Student: A histidine sits on a helix beside an exposed strand in ribosome-binding factor A from the Parcubacteria group. What does a minibinder need to fit this site?

The target is: MNDSRRQNKVAEAIAHQAGEFLVRYVRGGGALITVTHADIAPDLKQVTIFVSVLPKTLEEKTLKALKRLRTDFHDYLKAKTVLRNVPTVDFAIDLGEHNRQRIDELTRKDITRGDSYTRKP

The starting binder is: SREEVEETSESLMKEIKAIKDPKERRRQLRESKREMKRQIRMRGDRVKRYKNDSPEFKEYKKMVLKMVKEMLKAVDEIFAEAKKELEEAEAQ

Structure prediction before any mutation:
Amino acid sequence: MNDSRRQNKVAEAIAHQAGEFLVRYVRGGGALITVTHADIAPDLKQVTIFVSVLPKTLEEKTLKALKRLRTDFHDYLKAKTVLRNVPTVDFAIDLGEHNRQRIDELTRKDITRGDSYTRKP
Amino acid sequence: SREEVEETSESLMKEIKAIKDPKERRRQLRESKREMKRQIRMRGDRVKRYKNDSPEFKEYKKMVLKMVKEMLKAVDEIFAEAKKELEEAEAQ
């Protein structure tokens, strides 16, 4: 119970600092980059920062750029937090945003492709 | 910032203008606008959720919420102009 609350508070603080880091030090290069959340391991030694990227075609390039900044963000965290042991940082694309976009596409496809509402044999 | 919106919108418009079907272009324009606004709103939602009483955070939160408001307005303006341009090109 209390450990889960502590993990959530730490993850929220790190996600906040990631958002601030991106605003201050990362130029998107034609992409909009947004921190969606952070997941911290139960032992608090590893954290993954999840981001959403627009346009989608720039996700891979953007993720590579962010991964090159892992050490810089780790140092930023050391300067900005009181954490005794700052977790190892990684970045990832938020697949939850992909799933939401995919649901929207399927709903649009159903409306657009509604030429048959009965299953074809 | 407005500059982020402008740069990202240029990237999106390049992709949208490459679509040959006008109906699909219009659909992608609407979808791109919606997705862009959703991302910008997430920044605002994050600072609203984050619990911190420090004066430094309160100032940062105020800055972000103002930036979100300005960015959302810029999206509306830029995409309205893009829609007009595409409609005019289709009419010719």

Tutor: That is the target's His16. The structures here, and every verdict on whether binding rises, falls or holds, are computed rather than measured. Each mutant is compared with the reference, the best design so far.

Student: How does Glu15→Ala + Gln28→Leu in the binder stack up against the start?

Tutor: Far behind it in predicted binding. Glu15 rests against the target's Pro55 and hydrogen-bonds to Thr57, while alanine holds neither. Leu28 finds the target's Leu106, and the pose shifts. Either swap could be responsible.

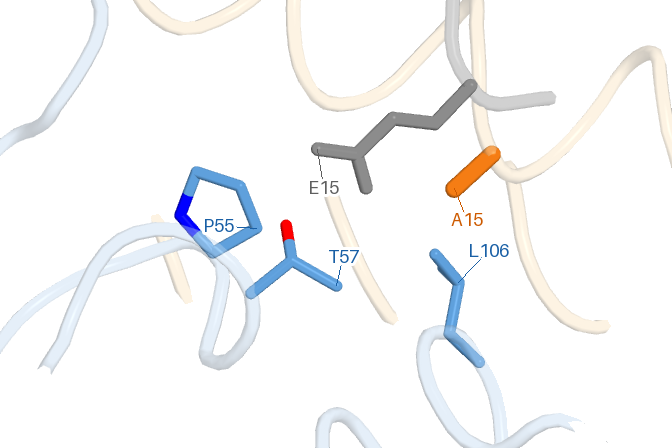
Glu15→Ala, with the old side chain gray, the new one orange, and target Pro55, Thr57 and Leu106 blue. Here and below, any dashes link polar atoms that lie close in one sampled model; the text counts only contacts that most of the models share.

Student: What does Gln39→Trp + Met42→Tyr do to the bound state?

Tutor: It is predicted to be greatly destabilised. Trp39 loses glutamine's hydrogen bond to the target's Ser52, and Tyr42 keeps target Thr34 but drops Thr36. The binder moves, perhaps to accommodate two bulky rings.

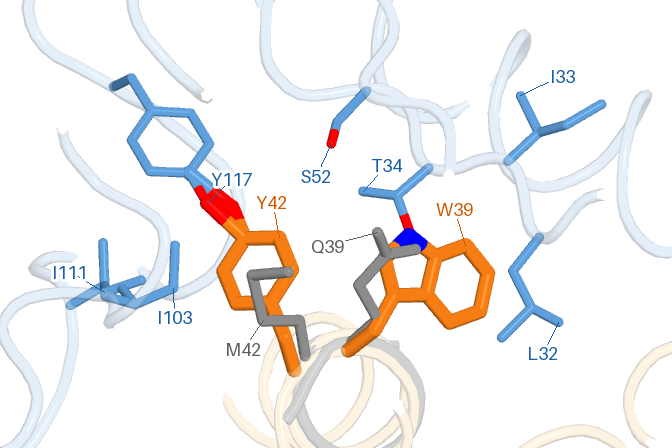
Gln39→Trp + Met42→Tyr near target Leu32, Thr34 and Ser52, with the old binder laid onto the new pose.

Student: Is Met36→Phe + Tyr50→Met better, worse or equivalent?

Tutor: A far worse binder, by prediction. In the reference, Met36 meets the target's Leu54, and Tyr50 covers its Glu12, Ala13 and His16. The mutant cannot be placed reliably, so its contacts are unknown.

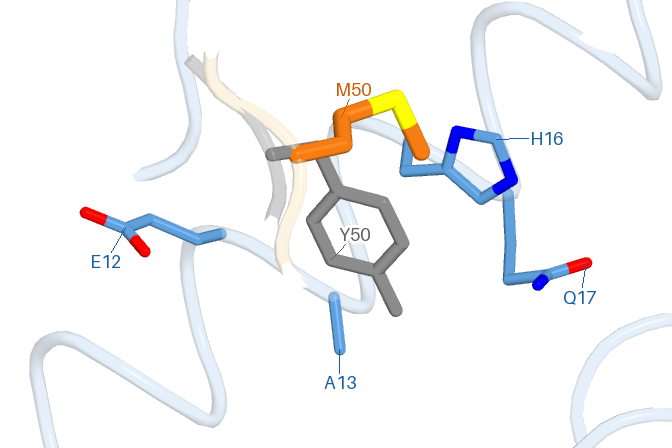
Tyr50→Met laid onto the earlier pose, near target Glu12, Ala13 and His16.

Student: Would Ser32→Asn + Arg46→Phe outcompete the reference?

Tutor: Yes, it is expected to, and it becomes the reference. Arg46 hydrogen-bonds to the target backbone at Val35 and Thr36, whereas Phe46 lies against Ala15, His16 and Val35, plausibly burying nonpolar surface. Asn32 grazes the target's Leu54, where serine has no steady contact. Neither swap can take sole credit.

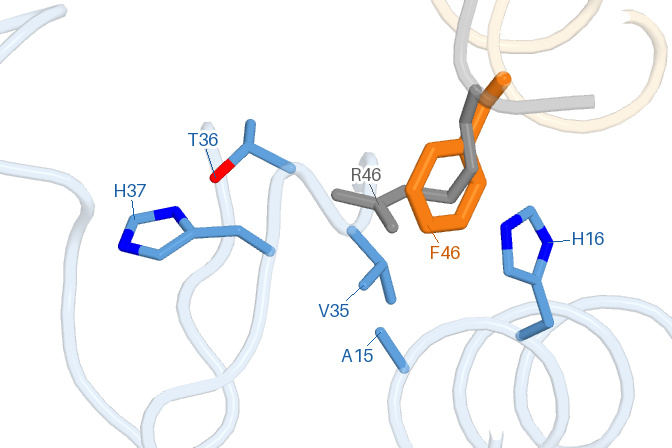
Arg46→Phe among target Ala15, His16, Val35 and Thr36.

Student: Where does Glu35→Arg + Gln39→Arg stand against this new reference?

Tutor: Far behind in the prediction, with no dependable pose. Glu35 forms a salt bridge with the target's Arg100, and Gln39 bonds to its Ser52. Two added positive charges near that arginine may be repelled.

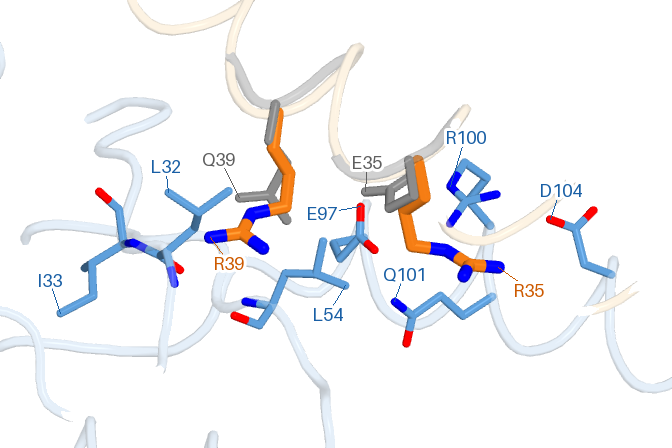
Glu35→Arg + Gln39→Arg laid onto the earlier pose, near target Leu54, Glu97 and Arg100.

Student: How would you characterise the impact of Phe46→Arg + Tyr50→Met?

Tutor: The modelled complex is destabilised. Arg46 gives up the target's Val35 but gains a salt bridge to Glu12 and a bond to the Thr36 backbone. Met50 keeps only His16 of tyrosine's target partners, a loss that may outweigh those gains.

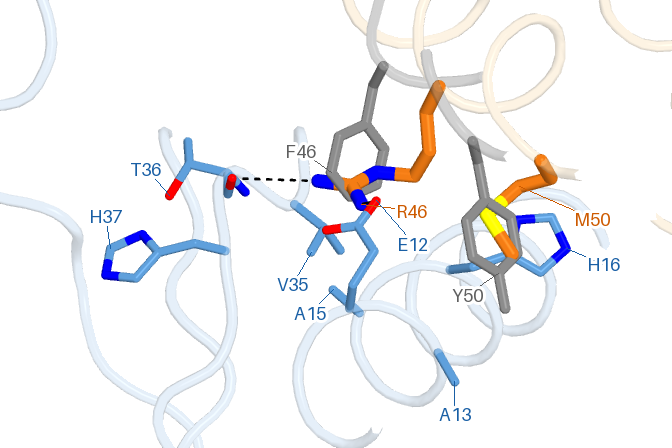
Phe46→Arg + Tyr50→Met beside target Glu12, Ala13, His16 and Thr36.

Student: How do you rate Glu31→Leu + Tyr60→Gln?

Tutor: As a worse binder, computationally. Leu31 loses the salt bridge to the target's Arg108. Gln60 hydrogen-bonds to the target's His16 but abandons tyrosine's contacts with Glu20 and Val23. Either loss could matter.

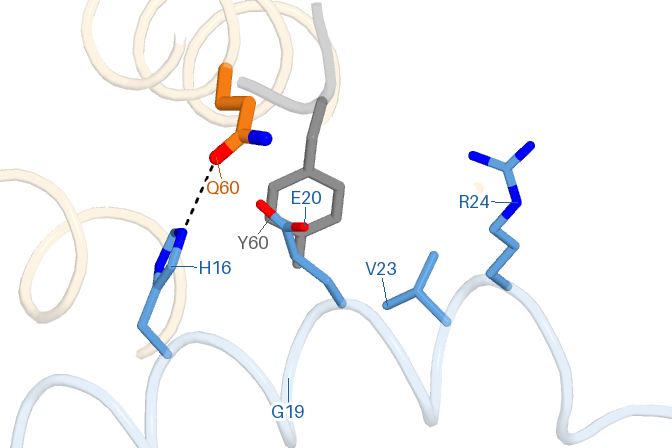
Tyr60→Gln near target His16, Glu20 and Val23.

Student: Could Glu24→Asp + Phe46→Tyr beat the reference to the target?

Tutor: No, it is predicted to lose. Binder position 24 has no steady contact either way. Tyr46 keeps the target's Ala15 and His16 but loses Val35, so the added hydroxyl may fit poorly there.

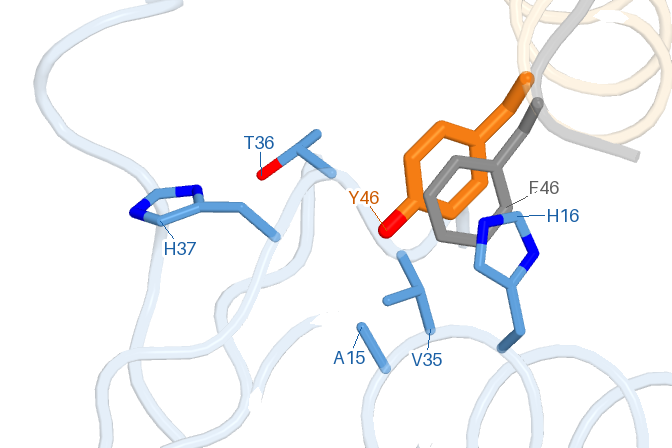
Phe46→Tyr beside target Ala15, His16 and Val35.

Student: How does Thr8→Leu + Met36→Ser compare?

Tutor: Its predicted binding falls far behind, and its placement is uncertain. Leucine lacks the hydroxyl that bonds Thr8 to the target's Leu32 backbone, and serine is probably too short to replace Met36 against target Leu54.

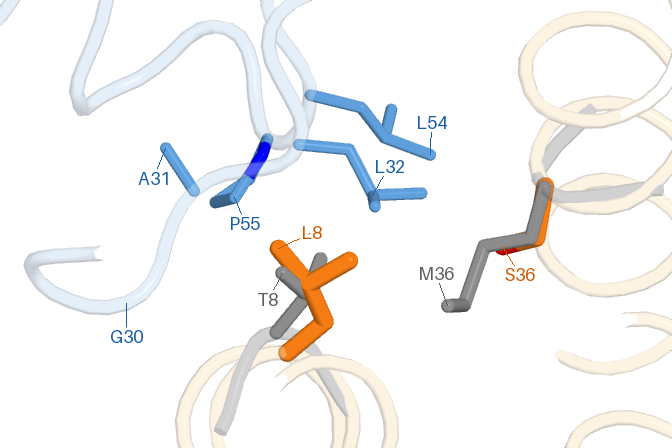
Thr8→Leu + Met36→Ser laid onto the earlier pose, near target Leu32 and Leu54.

Student: What happens to the bound state with Gln39→His + Tyr50→Met?

Tutor: It is strongly destabilised in the model. His39 preserves the bond to the target's Ser52 and adds packing, while Met50 again loses target Glu12 and Ala13. Every mutant carrying Met50 fares poorly, which suggests the tyrosine matters, although that swap never comes alone.

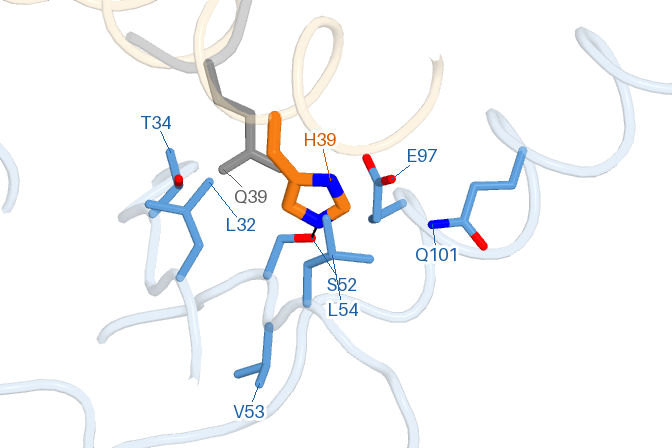
Gln39→His near target Thr34, Ser52 and Leu54.

Student: Is Thr8→Val + Phe46→Arg a better binder, a worse one, or equivalent?

Tutor: Worse, as predicted. Val8 touches the target's Ala31 and Leu32 but cannot make threonine's hydrogen bond. Arg46 trades the ring's packing for a bond to the target's Thr36 backbone, with no salt bridge this time.

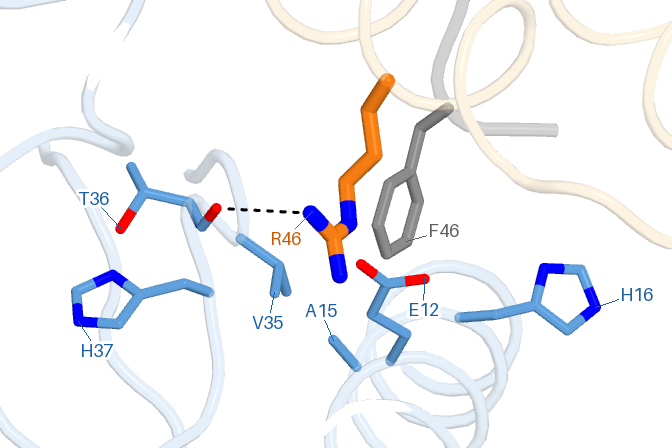
Phe46→Arg near target Glu12, Val35 and Thr36.

Student: Would Tyr50→Ile + Tyr60→Ile outcompete the reference?

Tutor: No, it is expected to lose badly, and no convincing pose emerges. The two tyrosines lie along the target helix between Glu12 and Val23. Shorter, branched isoleucines probably cannot cover that stretch.

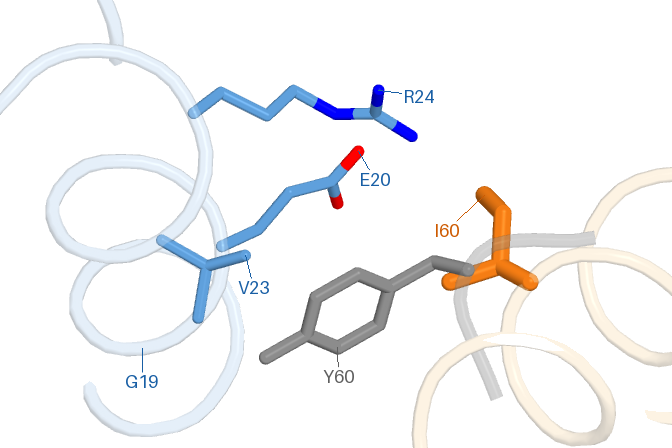
Tyr60→Ile laid onto the earlier pose, near target Glu20 and Val23.

Student: How does Gln39→Leu + Arg43→Gln stack up?

Tutor: Far behind on computed binding. Leu39 exchanges the bond to the target's Ser52 for packing against Leu32 and Ser52, plus a backbone hydrogen bond with Thr34. Gln43 loses arginine's bond to the target's Ile33 backbone and only skims the surface, which may be the costlier change.

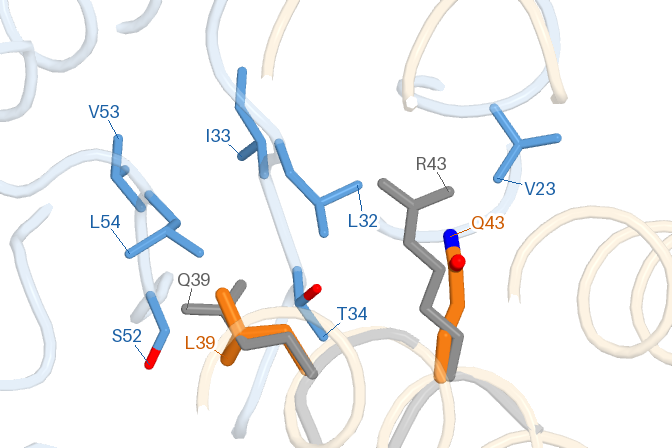
Gln39→Leu + Arg43→Gln near target Leu32, Ile33, Thr34 and Ser52.

Student: How does Glu56→Gln + Met67→Glu affect the complex?

Tutor: It is predicted to destabilise it. Binder position 56 has no steady contact, and position 67 only brushes the target's Val23, before and after. The contacts don't explain this result.

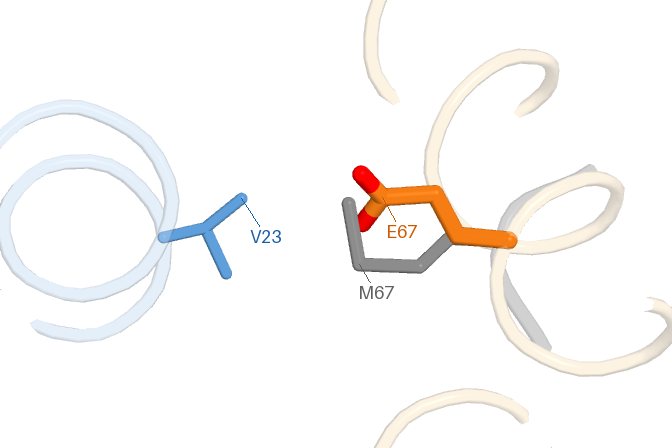
Met67→Glu beside target Val23.

Student: What is the verdict on Thr8→Tyr + Ser11→Phe?

Tutor: A worse binder in the model. Both rings reach the target's Pro55, but the small hydroxyls' bonds to its Leu32 and Gly30 backbone disappear. The binder's Glu15 also lets go of target Thr57. Bulk seems a poor substitute here.

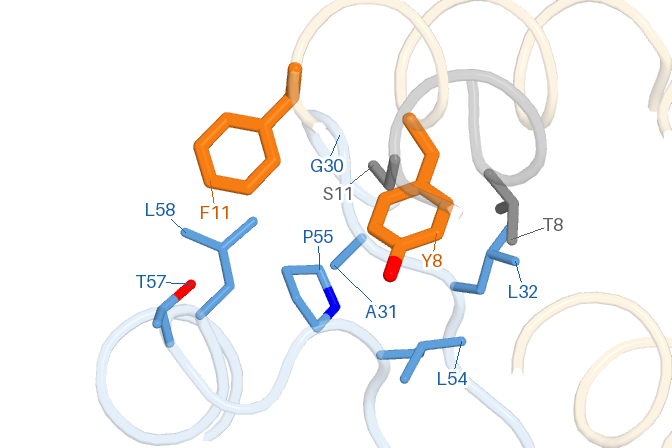
Thr8→Tyr + Ser11→Phe near target Gly30, Leu32, Leu54 and Pro55.

Student: Would Gln39→Leu + Phe46→Arg win the target from the reference?

Tutor: Yes, the prediction says it would, so it becomes the reference. Leu39 replaces glutamine's bond to the target's Ser52 with packing across Leu32, Thr34 and Ser52, and makes a backbone hydrogen bond with Thr34. Arg46 leaves the target's His16 and Val35 but keeps Ala15, forms a salt bridge with Glu12 and bonds to the Thr36 backbone. The binder's Phe57 and Tyr60 return to that histidine.

Both swaps appear in losing mutants with other partners. Here the binder's Thr8, Arg43 and Tyr50 are intact, which may explain the difference.

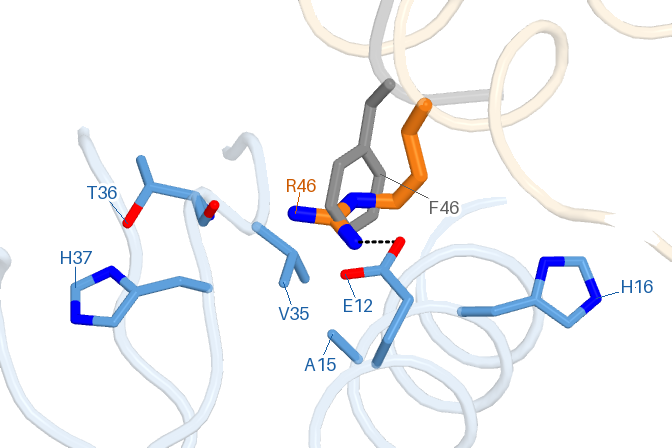
Phe46→Arg among target Glu12, Ala15, His16 and Thr36.

Student: Where does Ser11→Asn + Tyr60→Phe stand against that?

Tutor: Roughly level in predicted binding, so the reference stays. Asn11 keeps the bond to the target's Gly30 backbone but loses Pro55. Phe60 keeps the target's Glu20 and exchanges His16 for Val23 and Arg24. Each seems to preserve the essential chemistry.

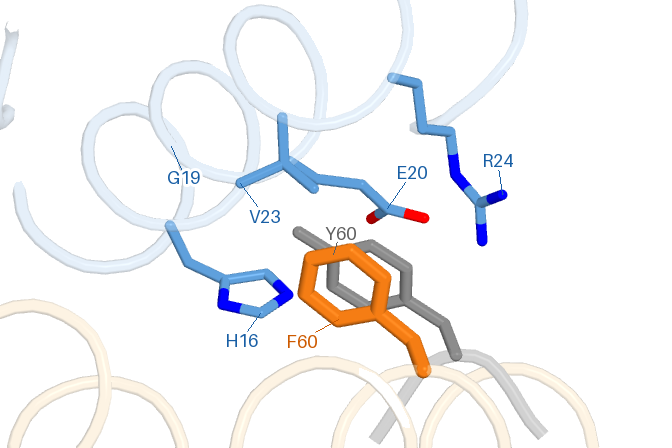
Tyr60→Phe near target His16, Glu20, Val23 and Arg24.

Student: Which design comes out best overall?

Tutor: The one carrying Ser32→Asn + Gln39→Leu relative to the start, with position 46 back at arginine. It is predicted to bind better than the start, and its interface is modelled with confidence.

Its sequence is: SREEVEETSESLMKEIKAIKDPKERRRQLRENKREMKRLIRMRGDRVKRYKNDSPEFKEYKKMVLKMVKEMLKAVDEIFAEAKKELEEAEAQ

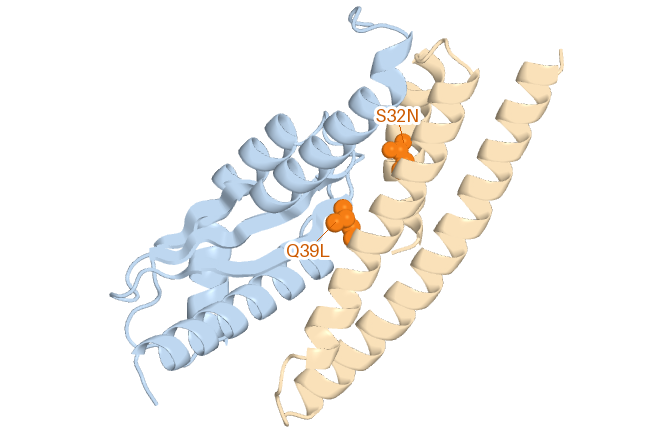
The final complex, with the target pale blue, the binder pale orange, and the changed side chains Asn32 and Leu39 as orange spheres.

Student: So what does this target want from a binder?

Tutor: The swaps come in pairs, so lessons about single positions are inferences. The predictions favor side chains that hydrogen-bond to the target's exposed backbone: binder Thr8 to Leu32, a small polar residue at 11 to Gly30, Arg43 to Ile33, and Arg46 to Thr36. With leucine at 39, that last arginine also reaches the target's Glu12, while phenylalanine at 46 offers an alternative based on packing.

They also favor moderately sized nonpolar residues against the target's strands, with binder Met36 on Leu54, Leu39 on Leu32 and Met42 on Thr34. The binder's Glu15 holds the target loop at Thr57, and aromatic rings line the target's His16 helix: Tyr50, Phe57, and tyrosine or phenylalanine at 60.

They disfavor rings at binder positions 8 and 11 together, aromatics at 36, 39 and 42, paired arginines at 35 and 39, shortening Arg43, and removing the rings at 50 or 60.